Side-chain substitutions in a minibinder for a Bacteroidales glycosyltransferase

The target is a glycosyltransferase from Bacteroidales.

Target sequence: MYVRKRLYNALFLYTIWIVNSMKKIISIIIATYNAEKTLKRCLNSIVSQKKDQLELLIIDGCSTDRTMDIVREFAESIDVIVSEVDKGIYDAWNKGIRLATGEWIMFLGADDYLLEGAMNVYWNYLKKHTLDGIDIITAQSKLIDAKGKYKRVFGNPYNIKEFRCYMKISHGSTLHNRKLFDELGNFDISFKICADYEFLLRKKLNARYIETPTIAMQVGGVSNTIRGLWESFKVKCYHKSIPHSLNVYYLIKGIIGYYMRKMKVIN

Starting binder sequence: SFLKKLKKMSPKELLKEYKKLLKEFKKAKKKYSKPRFVFPNDSPKKADESNKYRMKLIKKASKLQEQMLQVTEVLQKF

The predicted pose of the binder on its target:
């Protein structure tokens, strides 16, 4: 009786363990388009930290370089691979959201990578805390240049008052509760640069903050800073998140800052 | 119901049912866990059907998990 009862209890616990070990908790969505130069670094950083509860999705925009050859090298570690024409990065992210099964969703750039120990930071946080009703968990990014040289840490805690003015959180390091997409819908692909900011402005978020860098994010894309400022301005107009005069002030401040940095690079 | 069926089974029959369910679960999981390629220029309809197939397999695996738990719960009462 005791031996048989122990065996049945062990089978129950084993069944629970199988269910839990096969359940996805975090989904990482990576949109790729002609990312041959950086994708291997990105994927190595994830695969080296991957365990069964991590779901990895590659949503490729029909790349024409060696991107898909690199993806194929990692295929045994990737849960979902899609390669088809898209309408920009947020269209790819929306495809990933529909295919993801994790409780928490993260969007990592193909030119970004996880820092060593990053997944343990997320796993330990999710284990230690009660997260009922939490929409996002934000962390920090190490900003690096094209040569991999450290520049600074970026990513502040979410504060609705500040967030209505501009994007202060590290979106690439943020875990989004999947229920947030059920509640708010998907990214609006009519925005090409700031759809993440637009999405997160749709309501006051219940947020948590991990004061630790978890990703390295490559700075660059100088061409999208002016367009990004205009799109951010339009997003704030759309949401009426701040008074118009203040929105104009932040636009002008951003434009001046852009040219001061560009002039400093020249000098 | 499936639970009513289980309550009429002996422990030996329940273990046999569990092995059957586990085999089907592993088969479904293997299918939805394979990398899925959607080729460039595939129609939106073909891509949508491929996504629906994966979701159907996930739902099947979830149902099998629930049934396996029910078998072990009935077994625990012996």
């Amino acid at each position: 009786m005791y031996v048989r009862k122990r065996l049945y209890n062990a089978l129950f616990l084993y069944t629970i363990w199988i269910v839990n070990s096969m359940k996805k908790i975090i989904s990482i969505i990576i949109a790729t388009y002609n990312a041959e130069k950086t994708l291997k670094r990105c994927l190595n950083s994830i695969v080296s930290q991957k365990k069964d509860q991590l779901e990895l999705l590659i949503i490729d925009g029909c790349s024409t370089d060696r991107t898909m050859d690199i993806v194929r090298e990692f295929a045994e570690s990737i849960d979902v691979i899609v390669s088809e024409v898209d309408k920009g990065i947020y269209d790819a992210w929306n495809k990933g959201i529909r295919l993801a099964t994790g409780e928490w969703i993260m969007f990592l750039g193909a030119d970004d990578y996880l820092l060593e120990g990053a997944m343990n930071v997320y796993w330990n946080y999710l284990k230690k805390h009660t997260l009922d009703g939490i929409d996002i968990i934000t962390a920090q990014s190490k900003l690096i240049d094209a040569k991999g040289k450290y520049k600074r840490v970026f990513g502040n805690p979410y504060n609705i008052k500040e967030f209505r003015c501009y994007m202060k959180i590290s979106h690439g390091s943020t875990l989004h509760n999947r229920k947030l997409f059920d509640e708010l819908g998907n990214f609006d692909i009519s925005f090409k640069i700031c759809a993440d900011y637009e999405f997160l402005l749709r309501k006051k978020l219940n947020a948590r903050y991990i004061e630790t860098p978890t990703i390295a994010m490559q700075v660059g894309g100088v061409s999208n800073t002016i367009r990004g400022l205009w799109e951010s301005f339009k997003v704030k107009c759309y949401h009426k998140s701040i008074p118009h005069s203040l929105n104009v002030y932040y636009l002008i401040k951003g434009i001046i800052g852009y040219y001061m940095r560009k002039m400093k690079v020249i000098n | 119901s499936f639970l009513k069926k289980l309550k009429k089974m002996s422990p030996k029959e329940l273990l046999k049912e569990y092995k059957k369910l586990l085999k089907e679960f592993k088969k479904a999981k293997k299918k939805y866990s394979k990398p899925r390629f959607v080729f460039p220029n595939d129609s939106p309809k073909k891509a949508d059907e491929s996504n629906k197939y994966r979701m159907k397999l996930i739902k099947k695996a979830s149902k099998l998990q629930e049934q396996m738990l029910q078998v072990t719960e009935v077994l625990q009462k012996f």

Every structure and binding outcome here comes from computation, and none has been measured.

The first variant changes the binder's valine 38 to histidine, threonine 72 to tryptophan and glutamate 73 to tryptophan, and its predicted binding is lower. In the parent, the best design so far, Val38 lies on a strand, touching target Val82 and hydrogen bonding through its backbone to Ser83. Thr72, on the third helix, meets target Leu11 and Phe12, and Glu73 also meets Phe12. The variant cannot be placed reliably on the target. Crowding by the larger rings is plausible, but no single substitution can be blamed.

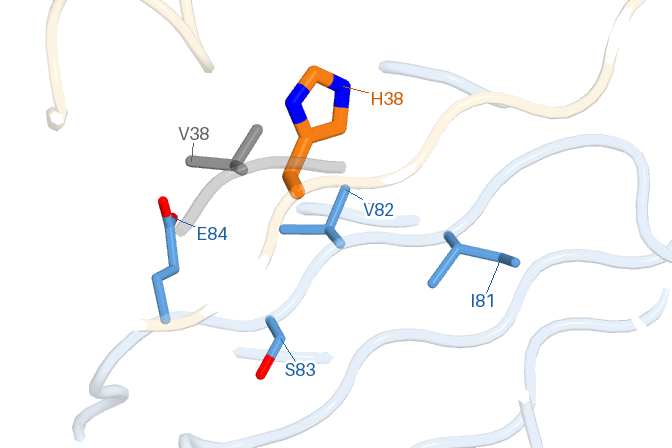
Valine 38 to histidine near target Ile81, Val82, Ser83 and Glu84, with the old side chain gray, the new one orange and target residues blue. Only one of the repeated predictions is pictured each time, with dashes for its possible hydrogen bonds; some don't hold up in repeat predictions, and the text doesn't count them.

Changing lysine 29 to methionine, glutamate 73 to valine and phenylalanine 78 to methionine makes no real difference to predicted binding. Met29, on the second helix, keeps the contact with target Met22, and Val73 keeps that with Phe12, so neither charge appears essential. Position 78 gives up only a faint contact with target Tyr8. The parent is kept.

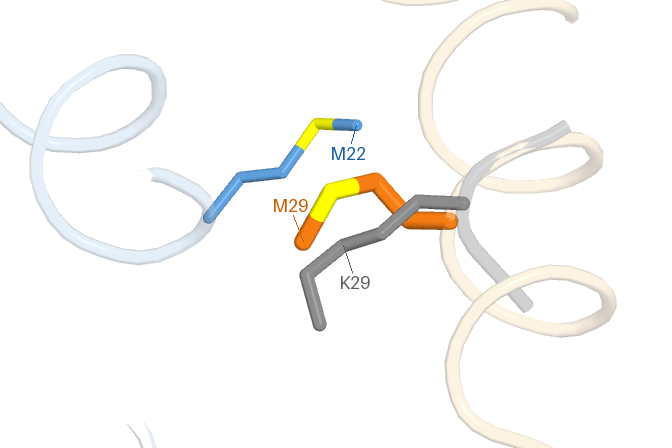
Lysine 29 to methionine beside target Met22, with the old binder superimposed on the new pose.

With leucine 22 to alanine, phenylalanine 39 to tyrosine and glutamine 65 to asparagine, predicted binding holds steady. Ala22 loses a marginal contact with target Ile18, and loop position 39 trades a light touch on target Ser83 for one on Arg72. Asn65, on the third helix, still rests against target Val19. Little changes at the interface, and the parent stays.

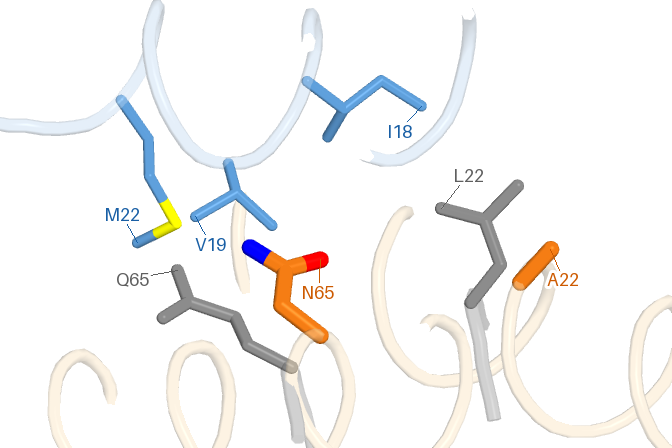
Glutamine 65 to asparagine and leucine 22 to alanine, with target Ile18, Val19 and Met22.

Arginine 36 to serine and phenylalanine 37 to tyrosine, placed in the parent's strand, leave predicted binding where it was. Ser36 keeps the backbone hydrogen bond to target Ile81 and adds one to Asp79. Tyr37 still lies against Ile81, and now also touches target Ala75 and hydrogen bonds to its backbone. The added bonds bring no evident gain, perhaps because polar groups must give up water to form them. Neither substitution is retained.

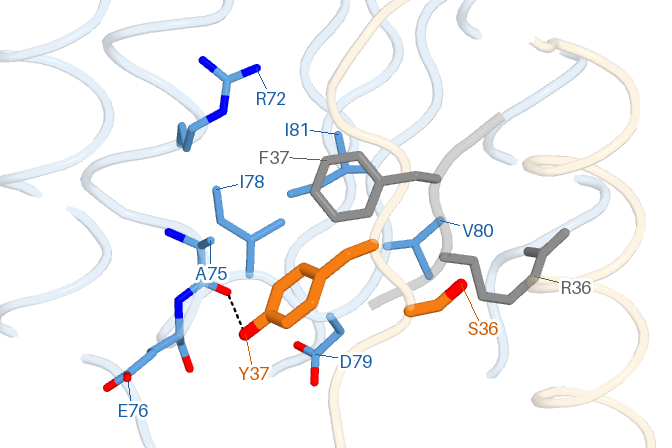
Phenylalanine 37 to tyrosine and arginine 36 to serine, with target Arg72, Ala75, Glu76 and Ile78 through Ile81.

For glutamine 65 to isoleucine alone, the prediction is improved binding relative to the parent. Glutamine meets only target Val19, whereas isoleucine reaches Ile18, Val19 and Met22, although binder Lys29 loses its contact with Met22. These target residues form a nonpolar patch on a helix, which probably suits a hydrocarbon side chain better than an amide. This variant becomes the parent.

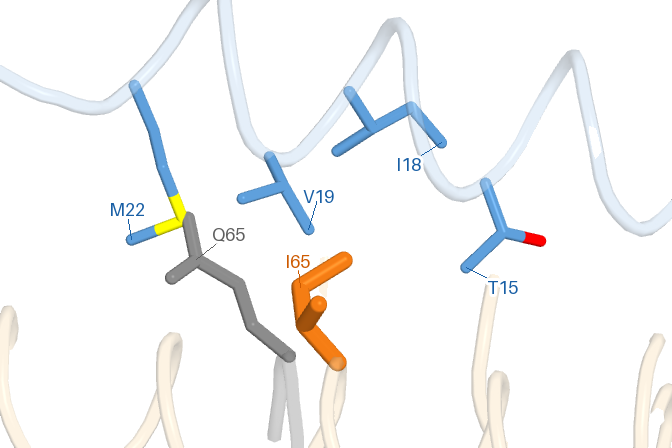
Glutamine 65 to isoleucine, with target Thr15, Ile18, Val19 and Met22.

The variant with tyrosine 32 to leucine keeps the predicted binding strength of the parent. Tyr32, on the second helix, lies against target Met22, and leucine makes no lasting contact. Meanwhile binder Lys29 returns to Met22 and Pro35 meets target Ala75, which may offset the loss. Tyr32 stays.

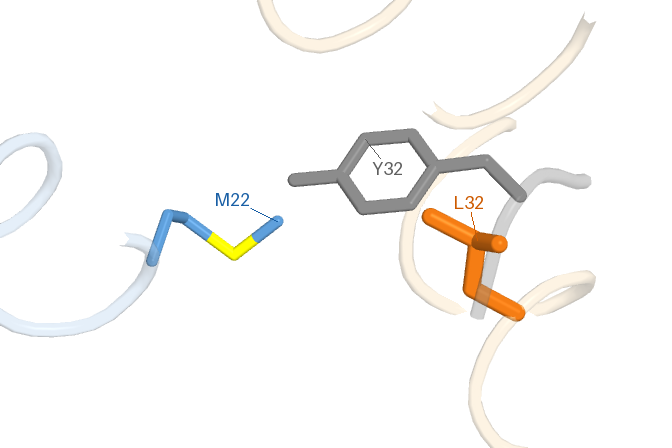
Tyrosine 32 to leucine beside target Met22.

For asparagine 51 to isoleucine, serine 62 to alanine and glutamate 66 to methionine, predicted binding is much lower. All lie on the third helix, where Asn51 contacts target Leu99, Ser62 grazes target Met22 and Glu66 has no consistent partner. No dependable binding arrangement emerges for the variant. The modest original contacts do not explain so large a loss, and the parent is kept.

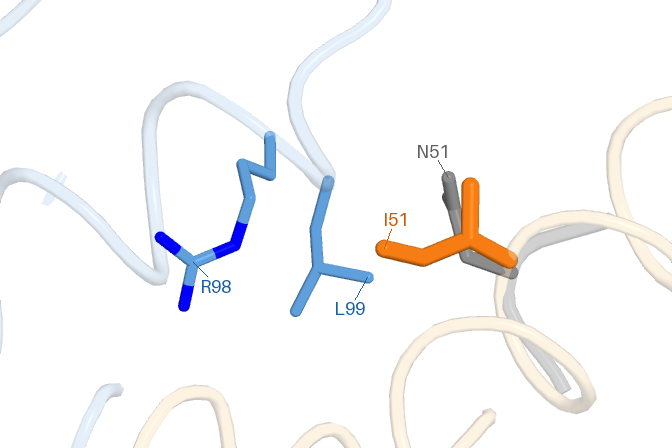
Asparagine 51 to isoleucine near target Arg98 and Leu99, with the variant superimposed on the earlier design's pose.

Changing arginine 36 to leucine and phenylalanine 37 to tryptophan gives better predicted binding. In this parent Arg36 only skims target Asp79 and Ile81, while Leu36 forms backbone hydrogen bonds with both and sets its side chain against Val80. Trp37 extends the ring's coverage from target Ile81 to Arg72 and Ala75, and binder Arg54 gains a hydrogen bond to the backbone of target Leu99. The earlier serine and tyrosine pair made the same strand bonds without benefit, so extra nonpolar contact is a likely reason for the gain. Both substitutions pass into the parent, with the credit undivided.

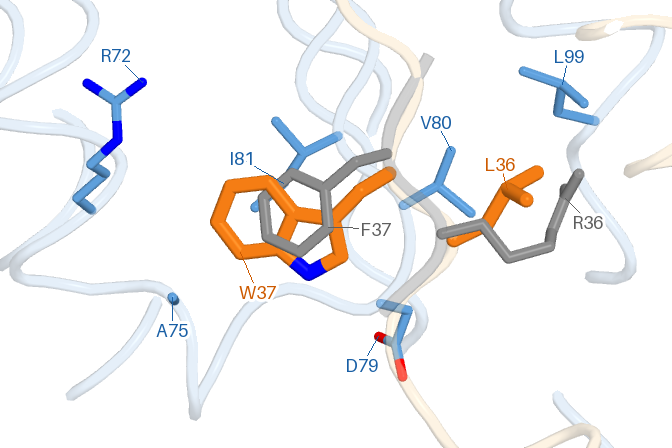
Arginine 36 to leucine and phenylalanine 37 to tryptophan, with target Arg72, Ala75, Asp79, Val80, Ile81 and Leu99.

With proline 40 to threonine, glutamine 76 to tyrosine and phenylalanine 78 to leucine, predicted binding weakens. Loop residue Pro40 nestles against target Cys62 and Ser83, whereas threonine offers only a backbone hydrogen bond to Ser83. Gln76, late in the third helix, hydrogen bonds to target Asn9 and lies against Phe12, but tyrosine merely brushes Tyr8. Leu78 has no lasting contact, and binder Leu15 and Glu73 part from target Tyr8 and Phe12. Any of these losses could contribute, and the variant is set aside.

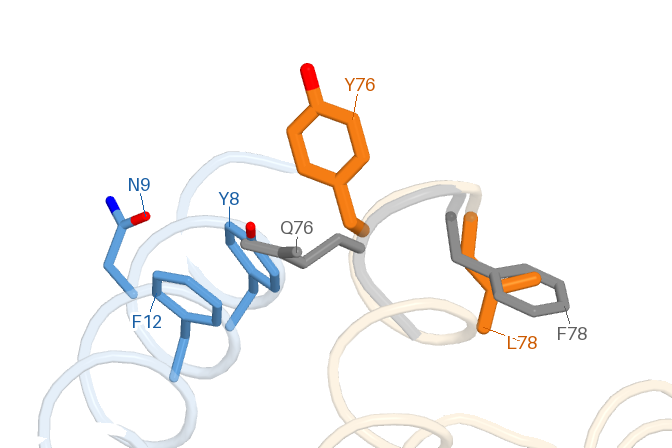
Glutamine 76 to tyrosine and phenylalanine 78 to leucine, with target Tyr8, Asn9 and Phe12.

Valine 38 to isoleucine, serine 50 to lysine and lysine 63 to methionine together shift predicted binding strongly in the favorable direction. Like valine, Ile38 touches target Val82 and forms backbone hydrogen bonds with Ile81 and Ser83. Positions 50 and 63, on the third helix, have no regular partner before or after. Isoleucine may fill the space beside Val82 more fully, or the other substitutions may stabilize the helix, but the contacts do not account for the gain. All three are carried forward.

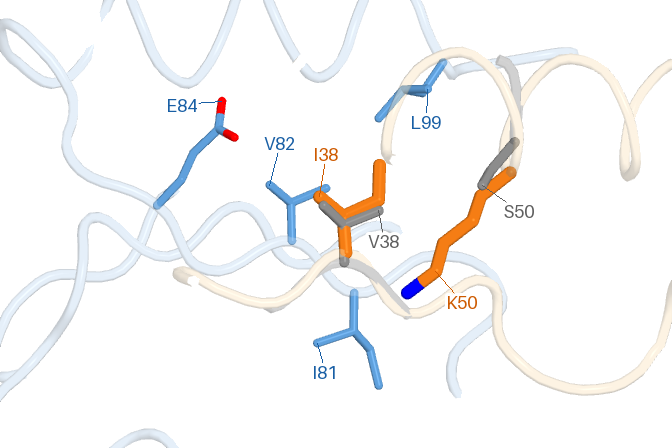
Valine 38 to isoleucine and serine 50 to lysine, with target Ile81, Val82, Glu84 and Leu99.

For arginine 54 to glutamine and glutamine 76 to aspartate, the prediction is greatly weakened binding. Neutral Gln54 loses arginine's salt bridge to target Glu55. Asp76 gives up Asn9 and Phe12 for a backbone hydrogen bond with target Lys5. Binder Leu36, Asn51 and Met55 also separate from target Val80, Leu99 and Thr101. New contacts, including a salt bridge from binder Lys29 to target Asp52, suggest that the binder has shifted. Both variants that replace Gln76 lose the Asn9 bond and fare worse, though neither isolates that position. The parent is kept.

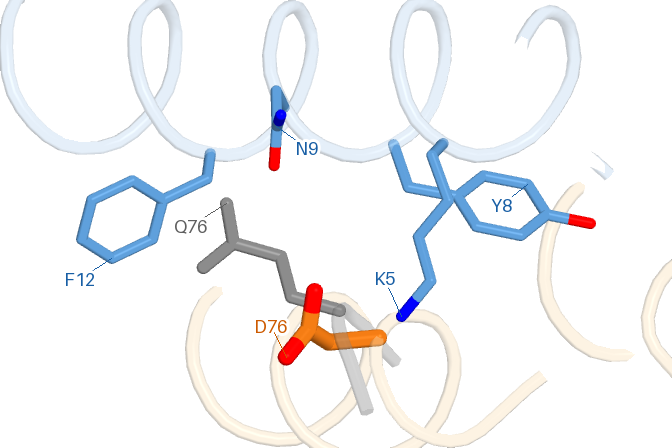
Glutamine 76 to aspartate, with target Lys5, Tyr8, Asn9 and Phe12.

The variant with leucine 22 to histidine and isoleucine 65 to alanine gains predicted binding strength over the parent. Leu22, on the second helix, hardly reaches target Tyr14, whereas histidine lies against it and hydrogen bonds to it, as a polar ring can with a tyrosine. Binder Tyr18 also settles against target Thr15. Ala65 keeps only light contact with the patch around target Ile18 and Val19. Histidine may outweigh that loss, or alanine may let the helices sit differently, so the earlier benefit of isoleucine need not hold in every setting. Both substitutions enter the parent.

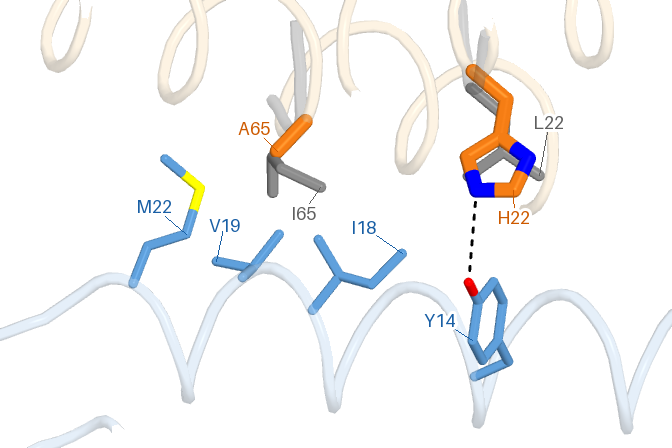
Isoleucine 65 to alanine and leucine 22 to histidine, with target Tyr14, Ile18, Val19 and Met22.

For leucine 36 to isoleucine and leucine 75 to asparagine, predicted binding is far lower. Ile36 keeps the strand hydrogen bonds and the contact with target Val80, and Asn75, on the third helix, still touches target Tyr8. Elsewhere binder Tyr18 and Pro40 lose close contact with target Thr15 and Cys62, while binder Asp48 gains a salt bridge to target Arg98 and Arg54 meets Val80. An amide may be a poor replacement for leucine against an aromatic ring, but the contacts alone do not explain the size of the drop. Both leucines stay.

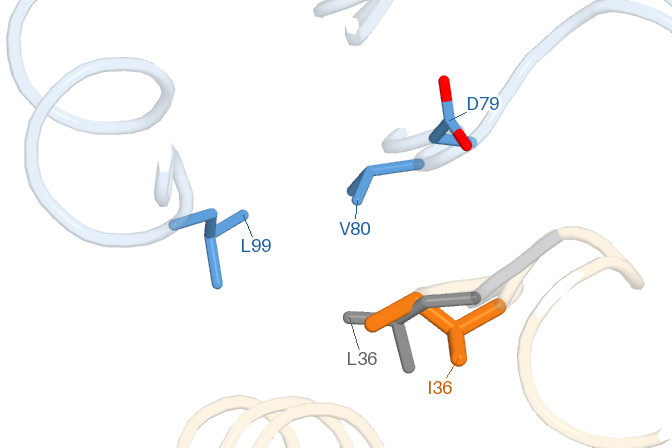
Leucine 36 to isoleucine, with target Asp79, Val80 and Leu99.

Changing phenylalanine 25 to tyrosine and lysine 46 to glutamate makes no appreciable difference to predicted binding. Either ring at position 25, on the second helix, covers target Ile18 and Met22, and the hydroxyl finds no new partner. The charge reversal at position 46 lies away from the target. The parent is unchanged.

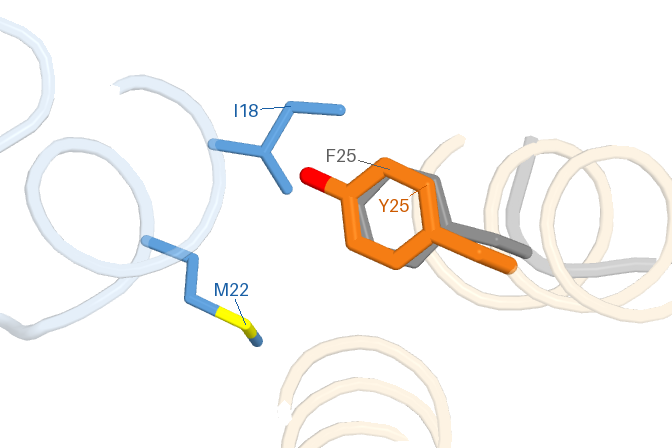
Phenylalanine 25 to tyrosine beside target Ile18 and Met22.

With lysine 23 to arginine, phenylalanine 25 to tyrosine and asparagine 41 to glycine, predicted binding holds level. Tyr25 again matches phenylalanine's contacts with target Ile18 and Met22, which suggests that the shared ring is what counts. Positions 23 and 41 do not engage the target in either form, and none of these substitutions is kept.

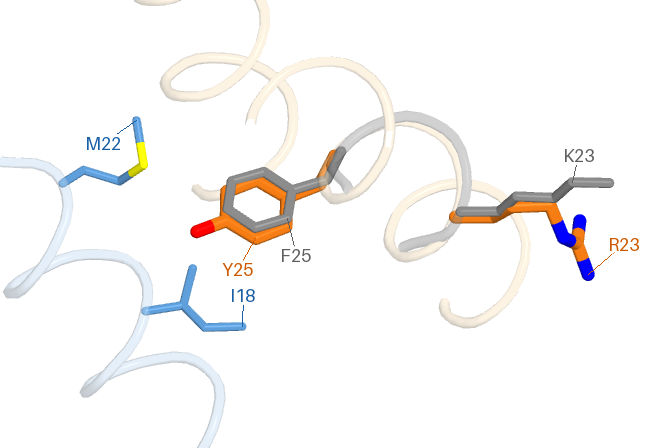
Phenylalanine 25 to tyrosine and lysine 23 to arginine, with target Ile18 and Met22.

Lysine 16 to valine, proline 44 to lysine and asparagine 51 to isoleucine leave predicted binding about where it was. Positions 16 and 44 remain clear of the target, and Ile51 touches target Leu99 as asparagine does. Binder Trp37 gains contact with target Ala75, while Arg54 exchanges its Glu55 salt bridge for a hydrogen bond to the backbone of target Asp79. That salt bridge therefore seems replaceable. The earlier large loss with Ile51 probably reflects its companion substitutions or its different parent. The parent is retained.

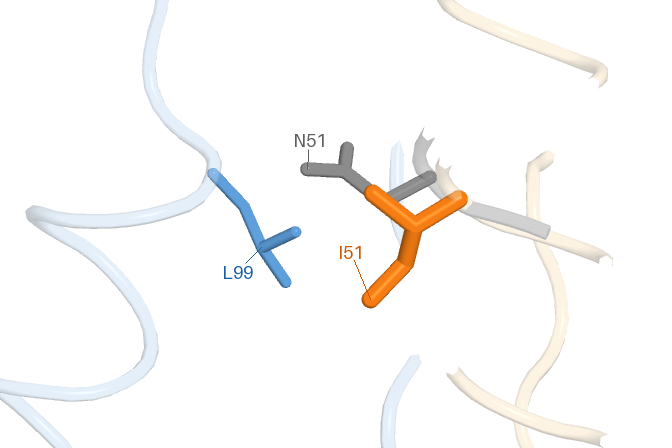
Asparagine 51 to isoleucine beside target Leu99.

That parent is the best design overall, predicted to bind far better than the start and with a confidently modelled interface. It differs from the start by His22, Leu36, Trp37, Ile38, Lys50, Met63 and Ala65.

Final binder sequence: SFLKKLKKMSPKELLKEYKKLHKEFKKAKKKYSKPLWIFPNDSPKKADEKNKYRMKLIKKASMLAEQMLQVTEVLQKF

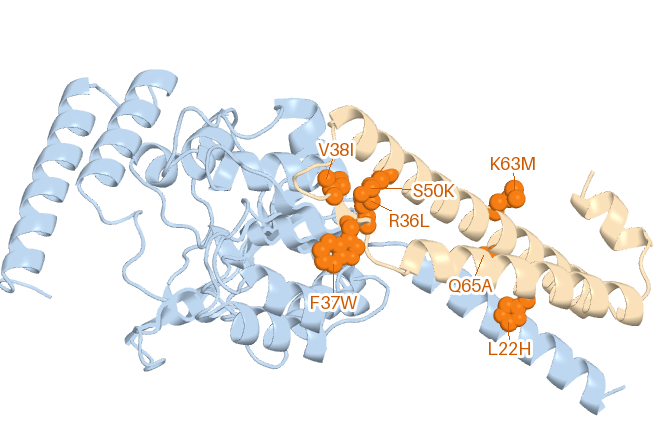
The whole final complex, with the target pale blue, the binder pale orange and the side chains that differ from the start shown as orange spheres.

The predictions favor a binder that holds two parts of this target. Along the target strand around Ile81, they favor backbone pairing backed by nonpolar side chains: binder Leu36 against Val80, a large ring at 37 over Arg72 and Ile81, and Ile38 against Val82, with Pro40 and Arg54 nearby. Along the target helix from Tyr8 to Met22, they favor a largely nonpolar surface, including a ring at binder position 25 and leucines at 69 and 75, with hydrogen bonds from binder Tyr18, His22 and Gln76 to target Thr15, Tyr14 and Asn9. At binder position 65, isoleucine is preferred to glutamine, though alanine serves when paired with His22.

The predictions argue against bulky rings at binder positions 38, 72 and 73 together, and against the combinations that replace Gln76, put asparagine at 75 or alter Ser62 and Glu66. Each of these cautions rests on substitutions made in groups, so it applies most firmly to the combination tried.